Designing a helical minibinder for a lactococcin 972 family bacteriocin

How can a small helical protein hold on to a surface where bulky aromatic rings lie among polar side chains, backbone groups and charges of both signs? Covering the rings shelters them from water, but any polar group buried along with them needs a new partner. That is the problem posed by a site made largely of strands on the target, a lactococcin 972 family bacteriocin from Actinomycetaceae.

The target sequence is: MNNKRRTFLAAAVAATITLGGASMAFAEDILGGNWYYGTNYATGNASSSFYHSTSHHWTSIGTSSGKYARDEAGAGNTASTWLWRTPGSSVEFKAGANGYTKTR

The starting binder, 67 residues long, is: SEEEQEAVANALIAALSQAVNQGDLKAVRITLSQMEELAKVSASRVADRLLRIVKSGKEYLEYVESQ

Here is the predicted structure of the unmutated complex.
């Protein structure tokens, strides 16, 4: 077996960001895509994933302290990002496509 | 390739999230080190994304170690 095959398999298995058991997570159909976002309220993880089948799209996570994480993806791929912040502090989630933005 | 760099970056970010979920500080440190190494050899867009997340992971470690 060559190292590329092992690396590719590991990447495929680990590509999904999870929030763990102490999480509040939401799923929404918005802007023609599928948006999953939330926080782990015990550990401070926050994640956001946005899939769009037909358009270039993006998602982001921000805090009032200025922490920021963002990802963009082309049609048919999931944009996903992650950050940590002090448990209990507020987070703002955004997702965008075709010039429109949704904020939560 | 940039596609391969992105796939490995996504895997490392997912591993970081899992390590934080479990409170596994050794896994957090190892994963952050791997992300820094990947950033050194990645296209600037992938490297910038990785290093922003590394910064956030280091803040987690500072928080936990201050408790």
């Amino acid at each position: 077996m060559n190292n590329k095959r092992r690396t590719f398999l590991a990447a495929a298995v680990a590509a999904t960001i999870t929030l763990g058991g102490a999480s509040m997570a939401f799923a929404e159909d918005i802007l023609g895509g599928n948006w999953y976002y939330g926080t782990n309220y015990a550990t401070g993880n926050a994640s956001s994933s946005f899939y769009h089948s037909t358009s270039h799209h993006w998602t982001s996570i921000g805090t009032s302290s200025g922490k920021y994480a963002r990802d963009e993806a082309g049609a048919g791929n999931t944009a996903s990002t992650w950050l940590w912040r002090t448990p209990g502090s507020s987070v703002e989630f955004k997702a965008g496509a075709n010039g429109y933005t949704k904020t939560r | 390739s940039e596609e391969e760099q992105e796939a490995v970056a996504n895997a490392l970010i997912a591993a970081l999230s899992q390590a934080v979920n479990q409170g596994d500080l050794k896994a957090v440190r190892i994963t952050l080190s791997q992300m820094e190494e990947l950033a050194k050899v990645s296209a600037s867009r992938v490297a910038d994304r990785l290093l922003r997340i590394v910064k956030s992971g280091k803040e987690y470690l500072e928080y936990v170690e201050s408790q």

The binder meets the target with helices 1 and 3. Each variant makes one replacement in the template, meaning the best design so far, and is compared with it. Nothing here is measured in a laboratory: structures and effects alike are computed predictions.

What happens when E59D shortens an acidic side chain on helix 3? Predicted binding is about the same, and the template stays. The binder's E59 forms a salt bridge with target K67 and rests against target W84. Aspartate does both and also lies against K67, so the shorter reach appears sufficient.

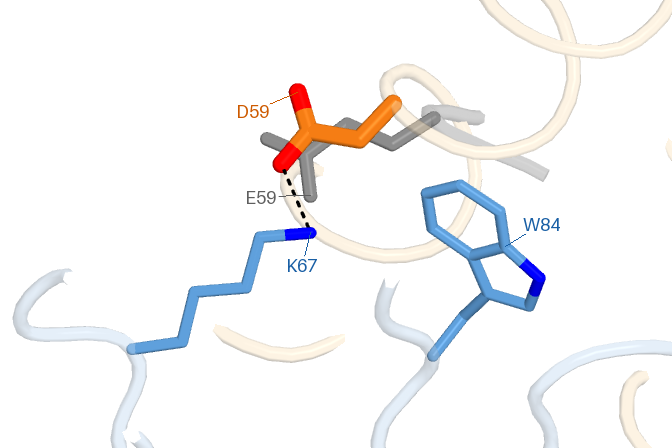
E59D is shown with target K67 and W84, with the old side chain in gray, the new one in orange and target residues in blue. Only one of the repeated predictions is pictured each time, with dashes for its possible hydrogen bonds; the text follows the consensus of the predictions, so the two can differ.

What does E59A do at the same position? It is predicted to diminish binding and is set aside. Alanine still touches target W84, but the salt bridge to target K67 is gone. Since it gives up both the charge and most of the side chain, either could account for the loss.

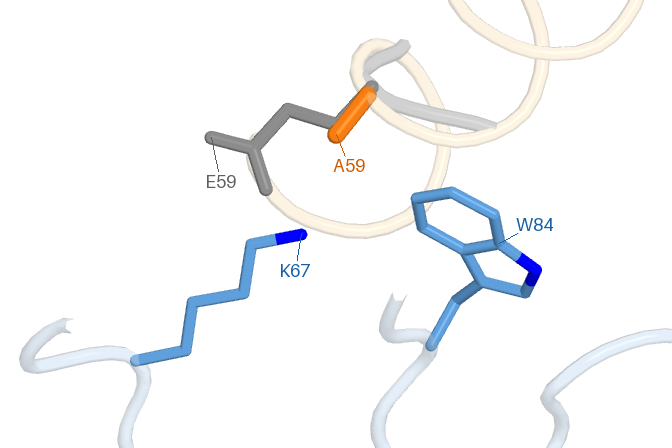
E59A is shown beside target K67 and W84.

How does Y63L, a turn further along helix 3, fare? It gives a large predicted loss. The binder's Y63 lies against target W84 and P87, whereas the leucine variant cannot be placed on the target with confidence. Aromatic rings pair well with tryptophan and proline, and leucine's shorter, branched shape is probably a poor substitute.

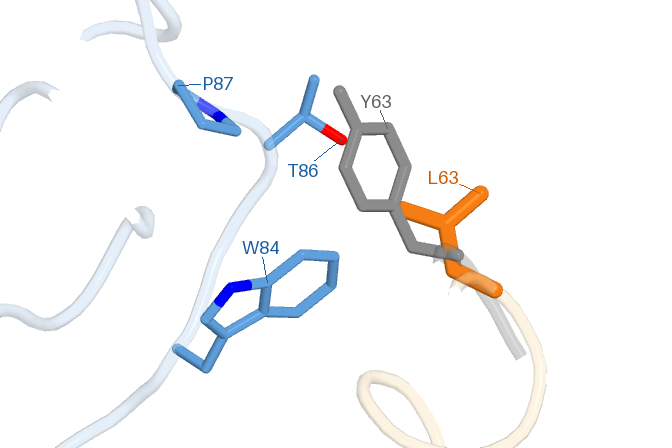
Y63L appears with target W84, T86 and P87.

What about S17L on helix 1? The predicted effect is strongly negative. The binder's S17 hydrogen bonds to the backbone of target T18 and to target W82, which it also leans on, while its own backbone bonds to target N45. The variant yields no reliable complex, so it is unclear whether the missing hydroxyl or leucine's shape is responsible.

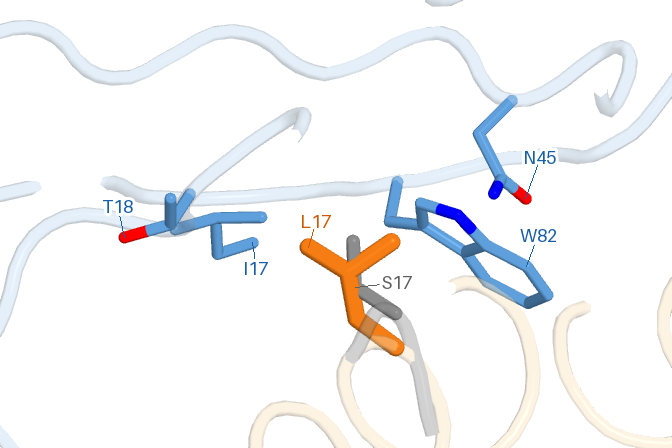
S17L is drawn among target I17, T18, N45 and W82.

How does the design respond to Y60N on helix 3? This variant is predicted to bind far worse. The binder's Y60 sits against target W84, and with asparagine there is no dependable bound arrangement to inspect. A small polar amide presumably cannot cover the tryptophan as a ring does, and the tyrosine stays.

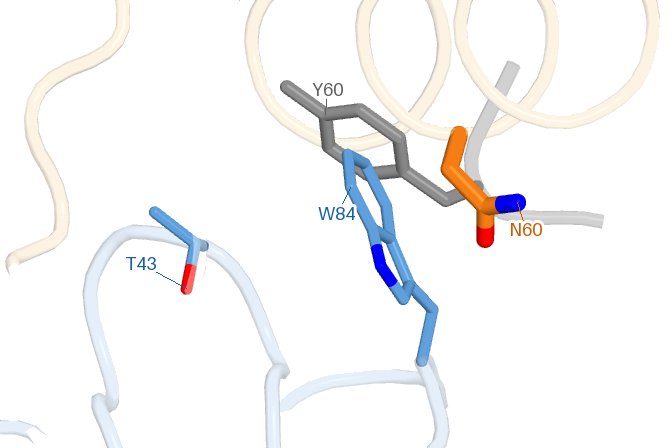
Y60N is shown near target T43 and W84.

What follows when R49Y exchanges a charge for a ring, earlier in helix 3? The replacement is predicted to be harmful. The binder's R49 lies along target D71, forms a salt bridge with it and hydrogen bonds to the backbone of target S80. Tyrosine keeps the touch and the hydrogen bond but cannot pair charges, a likely cause of the loss. The binder also shifts: its S17 trades target T18 and W82 for a further bond to target N45, its N21 reaches target T43, and its S56 meets W82.

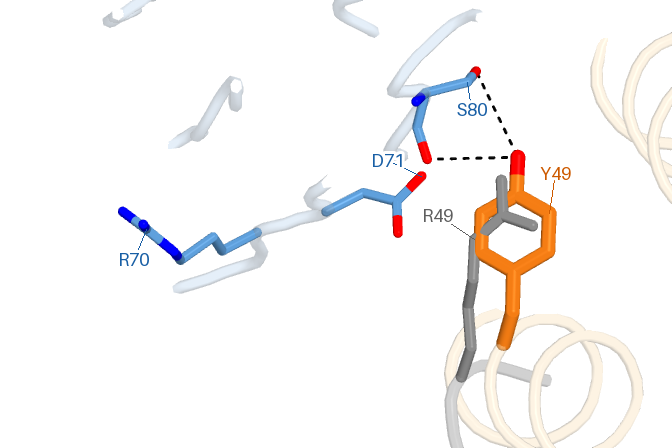
R49Y appears with target R70, D71 and S80.

What does Y63W bring? It is a predicted gain, and this variant becomes the template. Tryptophan touches the same target residues as tyrosine, W84 and P87. With no new partner, the likely benefit is that its broader double ring covers them more fully.

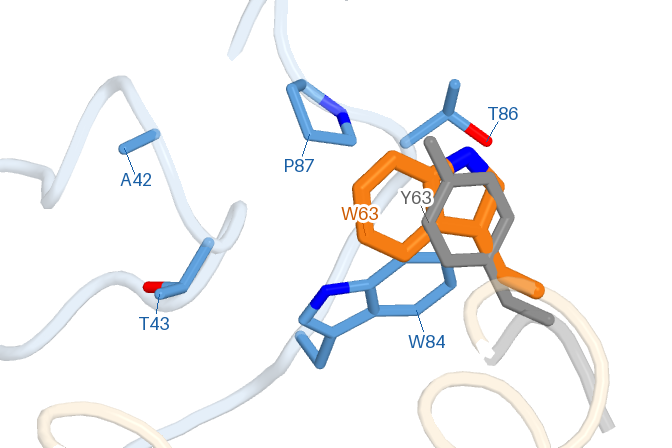
Y63W is drawn with target A42, T43, W84, T86 and P87.

What is the effect of I30R, on helix 2? It is predicted to boost binding and joins W63 in the template. Neither isoleucine nor arginine keeps up a contact with the target here, but helix 1 changes its contacts. The binder's N10 gains a hydrogen bond to the backbone of target T78 and touches target S80, and its N21 bonds to target N40. Meanwhile its S17 loses the bond to target T18, and both S17 and V20 stop leaning on target W82. The benefit seems indirect, and how arginine produces it is unclear.

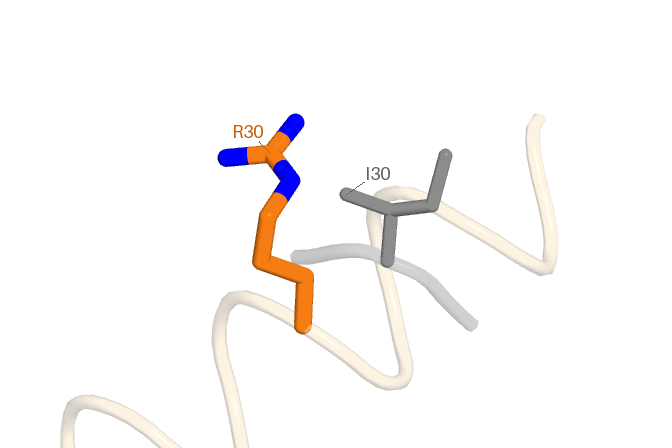
I30R is shown with no target residue close enough to draw.

With R30 in place, what does the reversal W63Y do? It brings a large predicted loss, so tryptophan stays. Both rings meet target W84 and P87. The direction fits a preference for the broader ring, though the contacts do not explain why this loss exceeds the earlier gain.

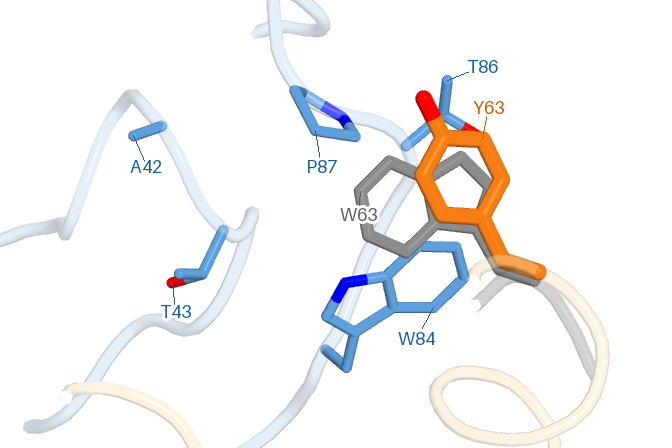
W63Y is shown with target A42, T43, W84, T86 and P87.

How does G57D, within helix 3, turn out? It is predicted to be very harmful. The binder's G57 only grazes target W82, and the aspartate variant has no trustworthy placement. Glycine may leave room for the helix to approach the tryptophan, where aspartate would add bulk and a charge that is costly to bury.

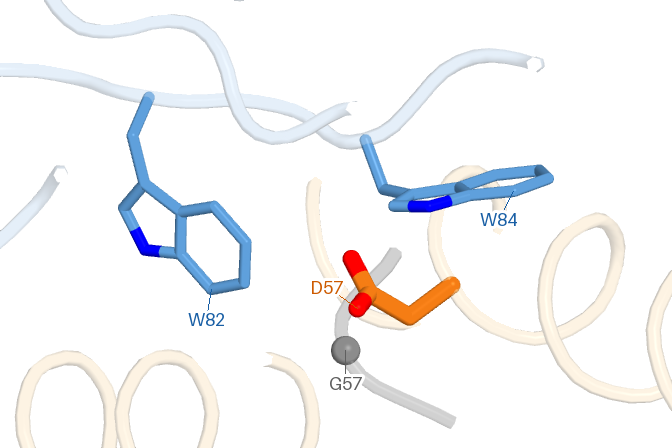
G57D appears beside target W82 and W84.

What happens when R49K swaps one positive side chain for another? The predicted effect is positive, and K49 enters the template. Like arginine, lysine lies against target D71, forms the salt bridge and bonds to the backbone of target S80. Elsewhere, the binder's N21 loses touch with target L19. Set beside R49Y, this suggests that the charge matters, but the contacts do not show why lysine is preferred to arginine.

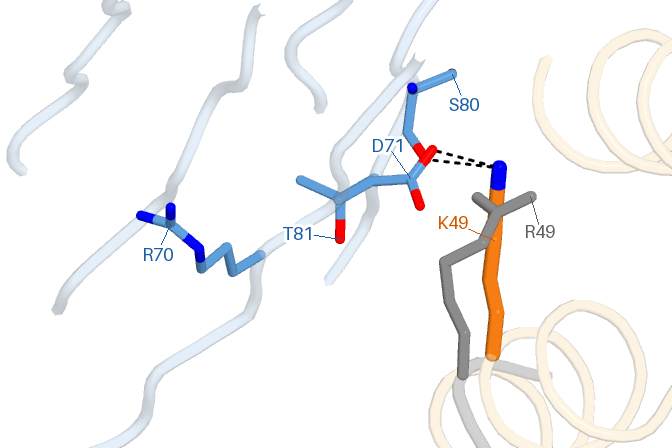
R49K is drawn with target R70, D71, S80 and T81.

What comes of Q22A on helix 1? It is predicted to be harmless but brings no gain, so the template is unchanged. Neither side chain engages the target consistently, which probably explains the indifference.

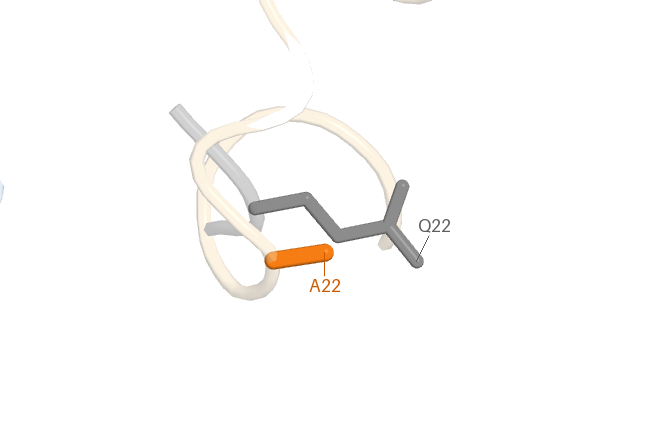
Q22A is shown without target residues, as none lies near enough.

How does V20T, which puts a hydroxyl in place of a methyl on helix 1, compare? The predicted effect is neutral, and valine is retained. The binder's V20 rests on target N45, and threonine keeps that contact, adds a hydrogen bond to N45 and touches target W82. A new hydrogen bond need not pay, perhaps because its partners must first give up bonds to water.

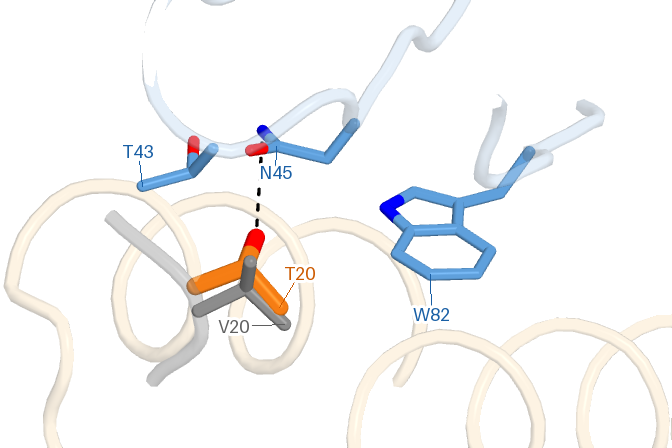
V20T appears among target T43, N45 and W82.

What does the charge reversal E65K do near the end of helix 3? Predicted binding hardly moves, and glutamate remains. Neither residue has a lasting target contact, so the sign of the charge seems to matter little here.

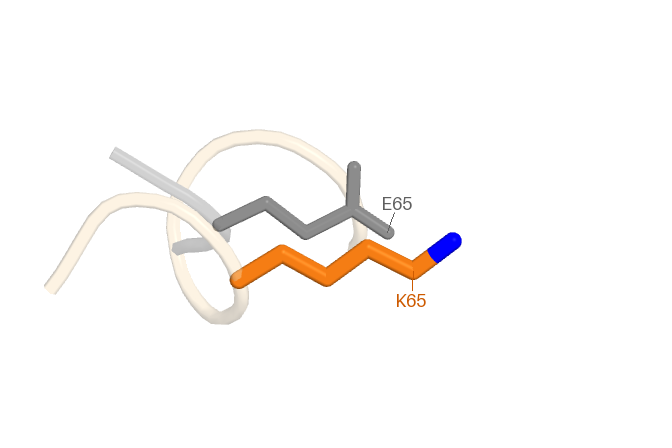
E65K is drawn with no target residue in range.

And how does E59M fare? It is predicted to bind about as well as the template and is not carried forward. Methionine loses the salt bridge to target K67 but still lies against target W84. Alanine lost the same bridge and fared worse, so a longer nonpolar side chain may make up in packing what it lacks in charge.

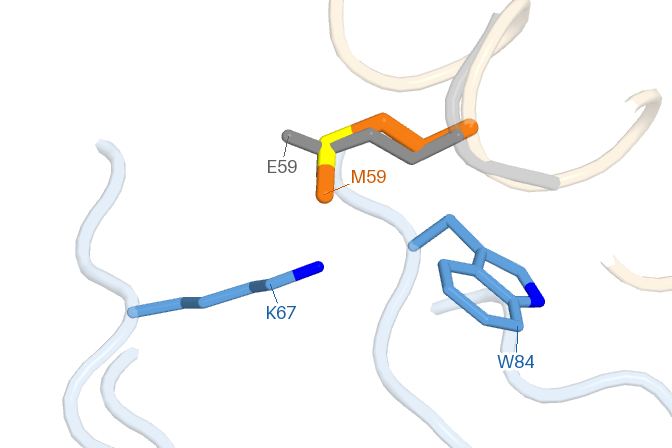
E59M is shown next to target K67 and W84.

What results from W63K? The replacement is predicted to diminish binding. Lysine maintains contact with target W84 but loses target P87. Its flexible chain can plausibly lie along one ring without spanning both as tryptophan does.

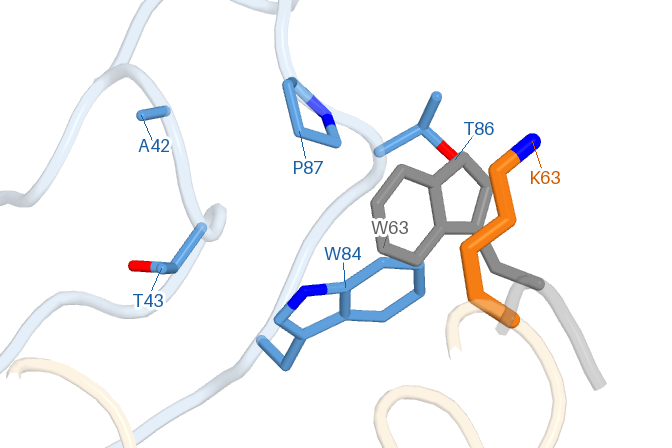
W63K appears with target A42, T43, W84, T86 and P87.

What about the nonpolar replacement W63I? This variant is predicted to bind far worse. Isoleucine also keeps target W84 and loses target P87, and this time the binder moves. Its N10 leaves target T78 and S80 and its E59 comes off W84, while its S17 and N21 gain hydrogen bonds to target N45 and T43, respectively. Together with Y63L, this suggests that being hydrophobic is not enough here, and that reach and a flat face count.

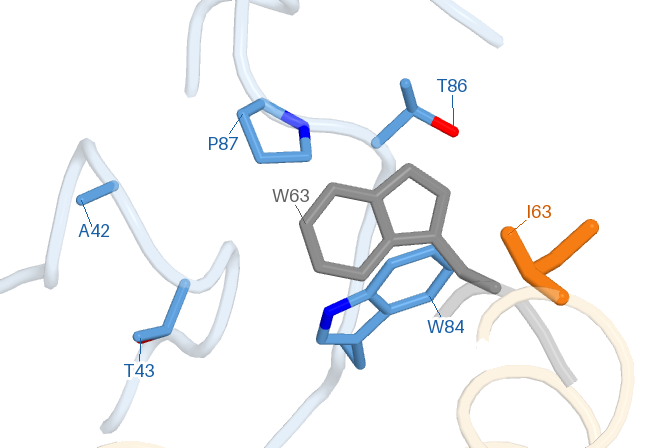
W63I is drawn near target A42, T43, W84, T86 and P87.

How does S17I affect the design? There is no clear predicted change, and serine stays. In this template the binder's S17 makes a hydrogen bond to target W82, which isoleucine exchanges for packing against W82 and target S47. Leucine fared much worse, but in a template where serine had more partners, so either side chain shape or the changed surroundings could explain the difference.

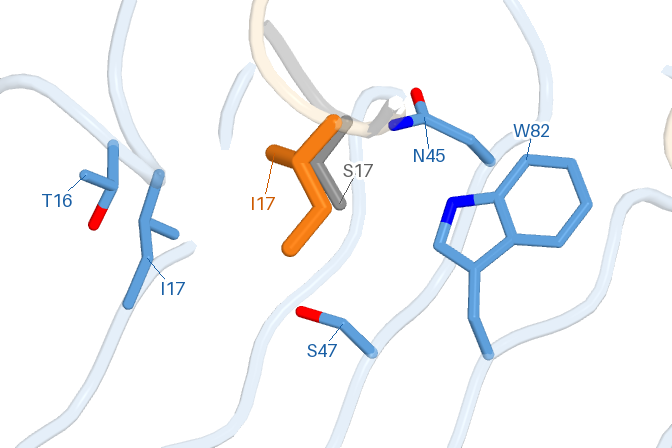
S17I is shown among target T16, I17, N45, S47 and W82.

The best design overall carries I30R/R49K/Y63W. It is predicted to bind far better than the starting binder, and its interface is modelled with confidence.

Its sequence is: SEEEQEAVANALIAALSQAVNQGDLKAVRRTLSQMEELAKVSASRVADKLLRIVKSGKEYLEWVESQ

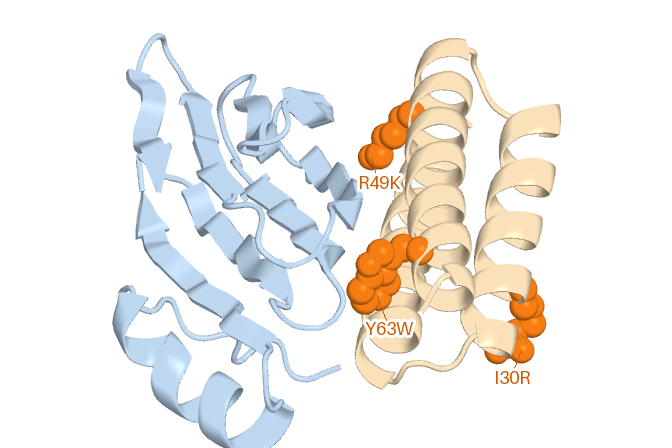
The whole final complex is shown with the target in pale blue, the binder in pale orange and the side chains of I30R/R49K/Y63W as orange spheres.

What, then, does this target want from a binder? The predictions favor covering its tryptophans W82 and W84. Target W84 is best served by an aromatic ring at binder position 60 and a tryptophan at 63, which also reaches target P87. Target W82 is surrounded by the binder's I13, L16, I53 and S56, none of them varied here, and the neighboring G57 appears best left small.

Around that core, the predictions favor a positive side chain at binder position 49, preferably lysine, facing target D71, which the binder's R45 also pairs with in the final model. Binder position 59 accepts either acid or methionine, position 17 serine or isoleucine, and position 20 valine or threonine. Away from the interface, arginine at 30 is predicted to be helpful, while 22 and 65 are indifferent to the replacements tried. The choices to avoid, by these predictions, are leucine at 17, tyrosine at 49, aspartate at 57, alanine at 59, asparagine at 60, and branched aliphatic side chains or lysine at 63.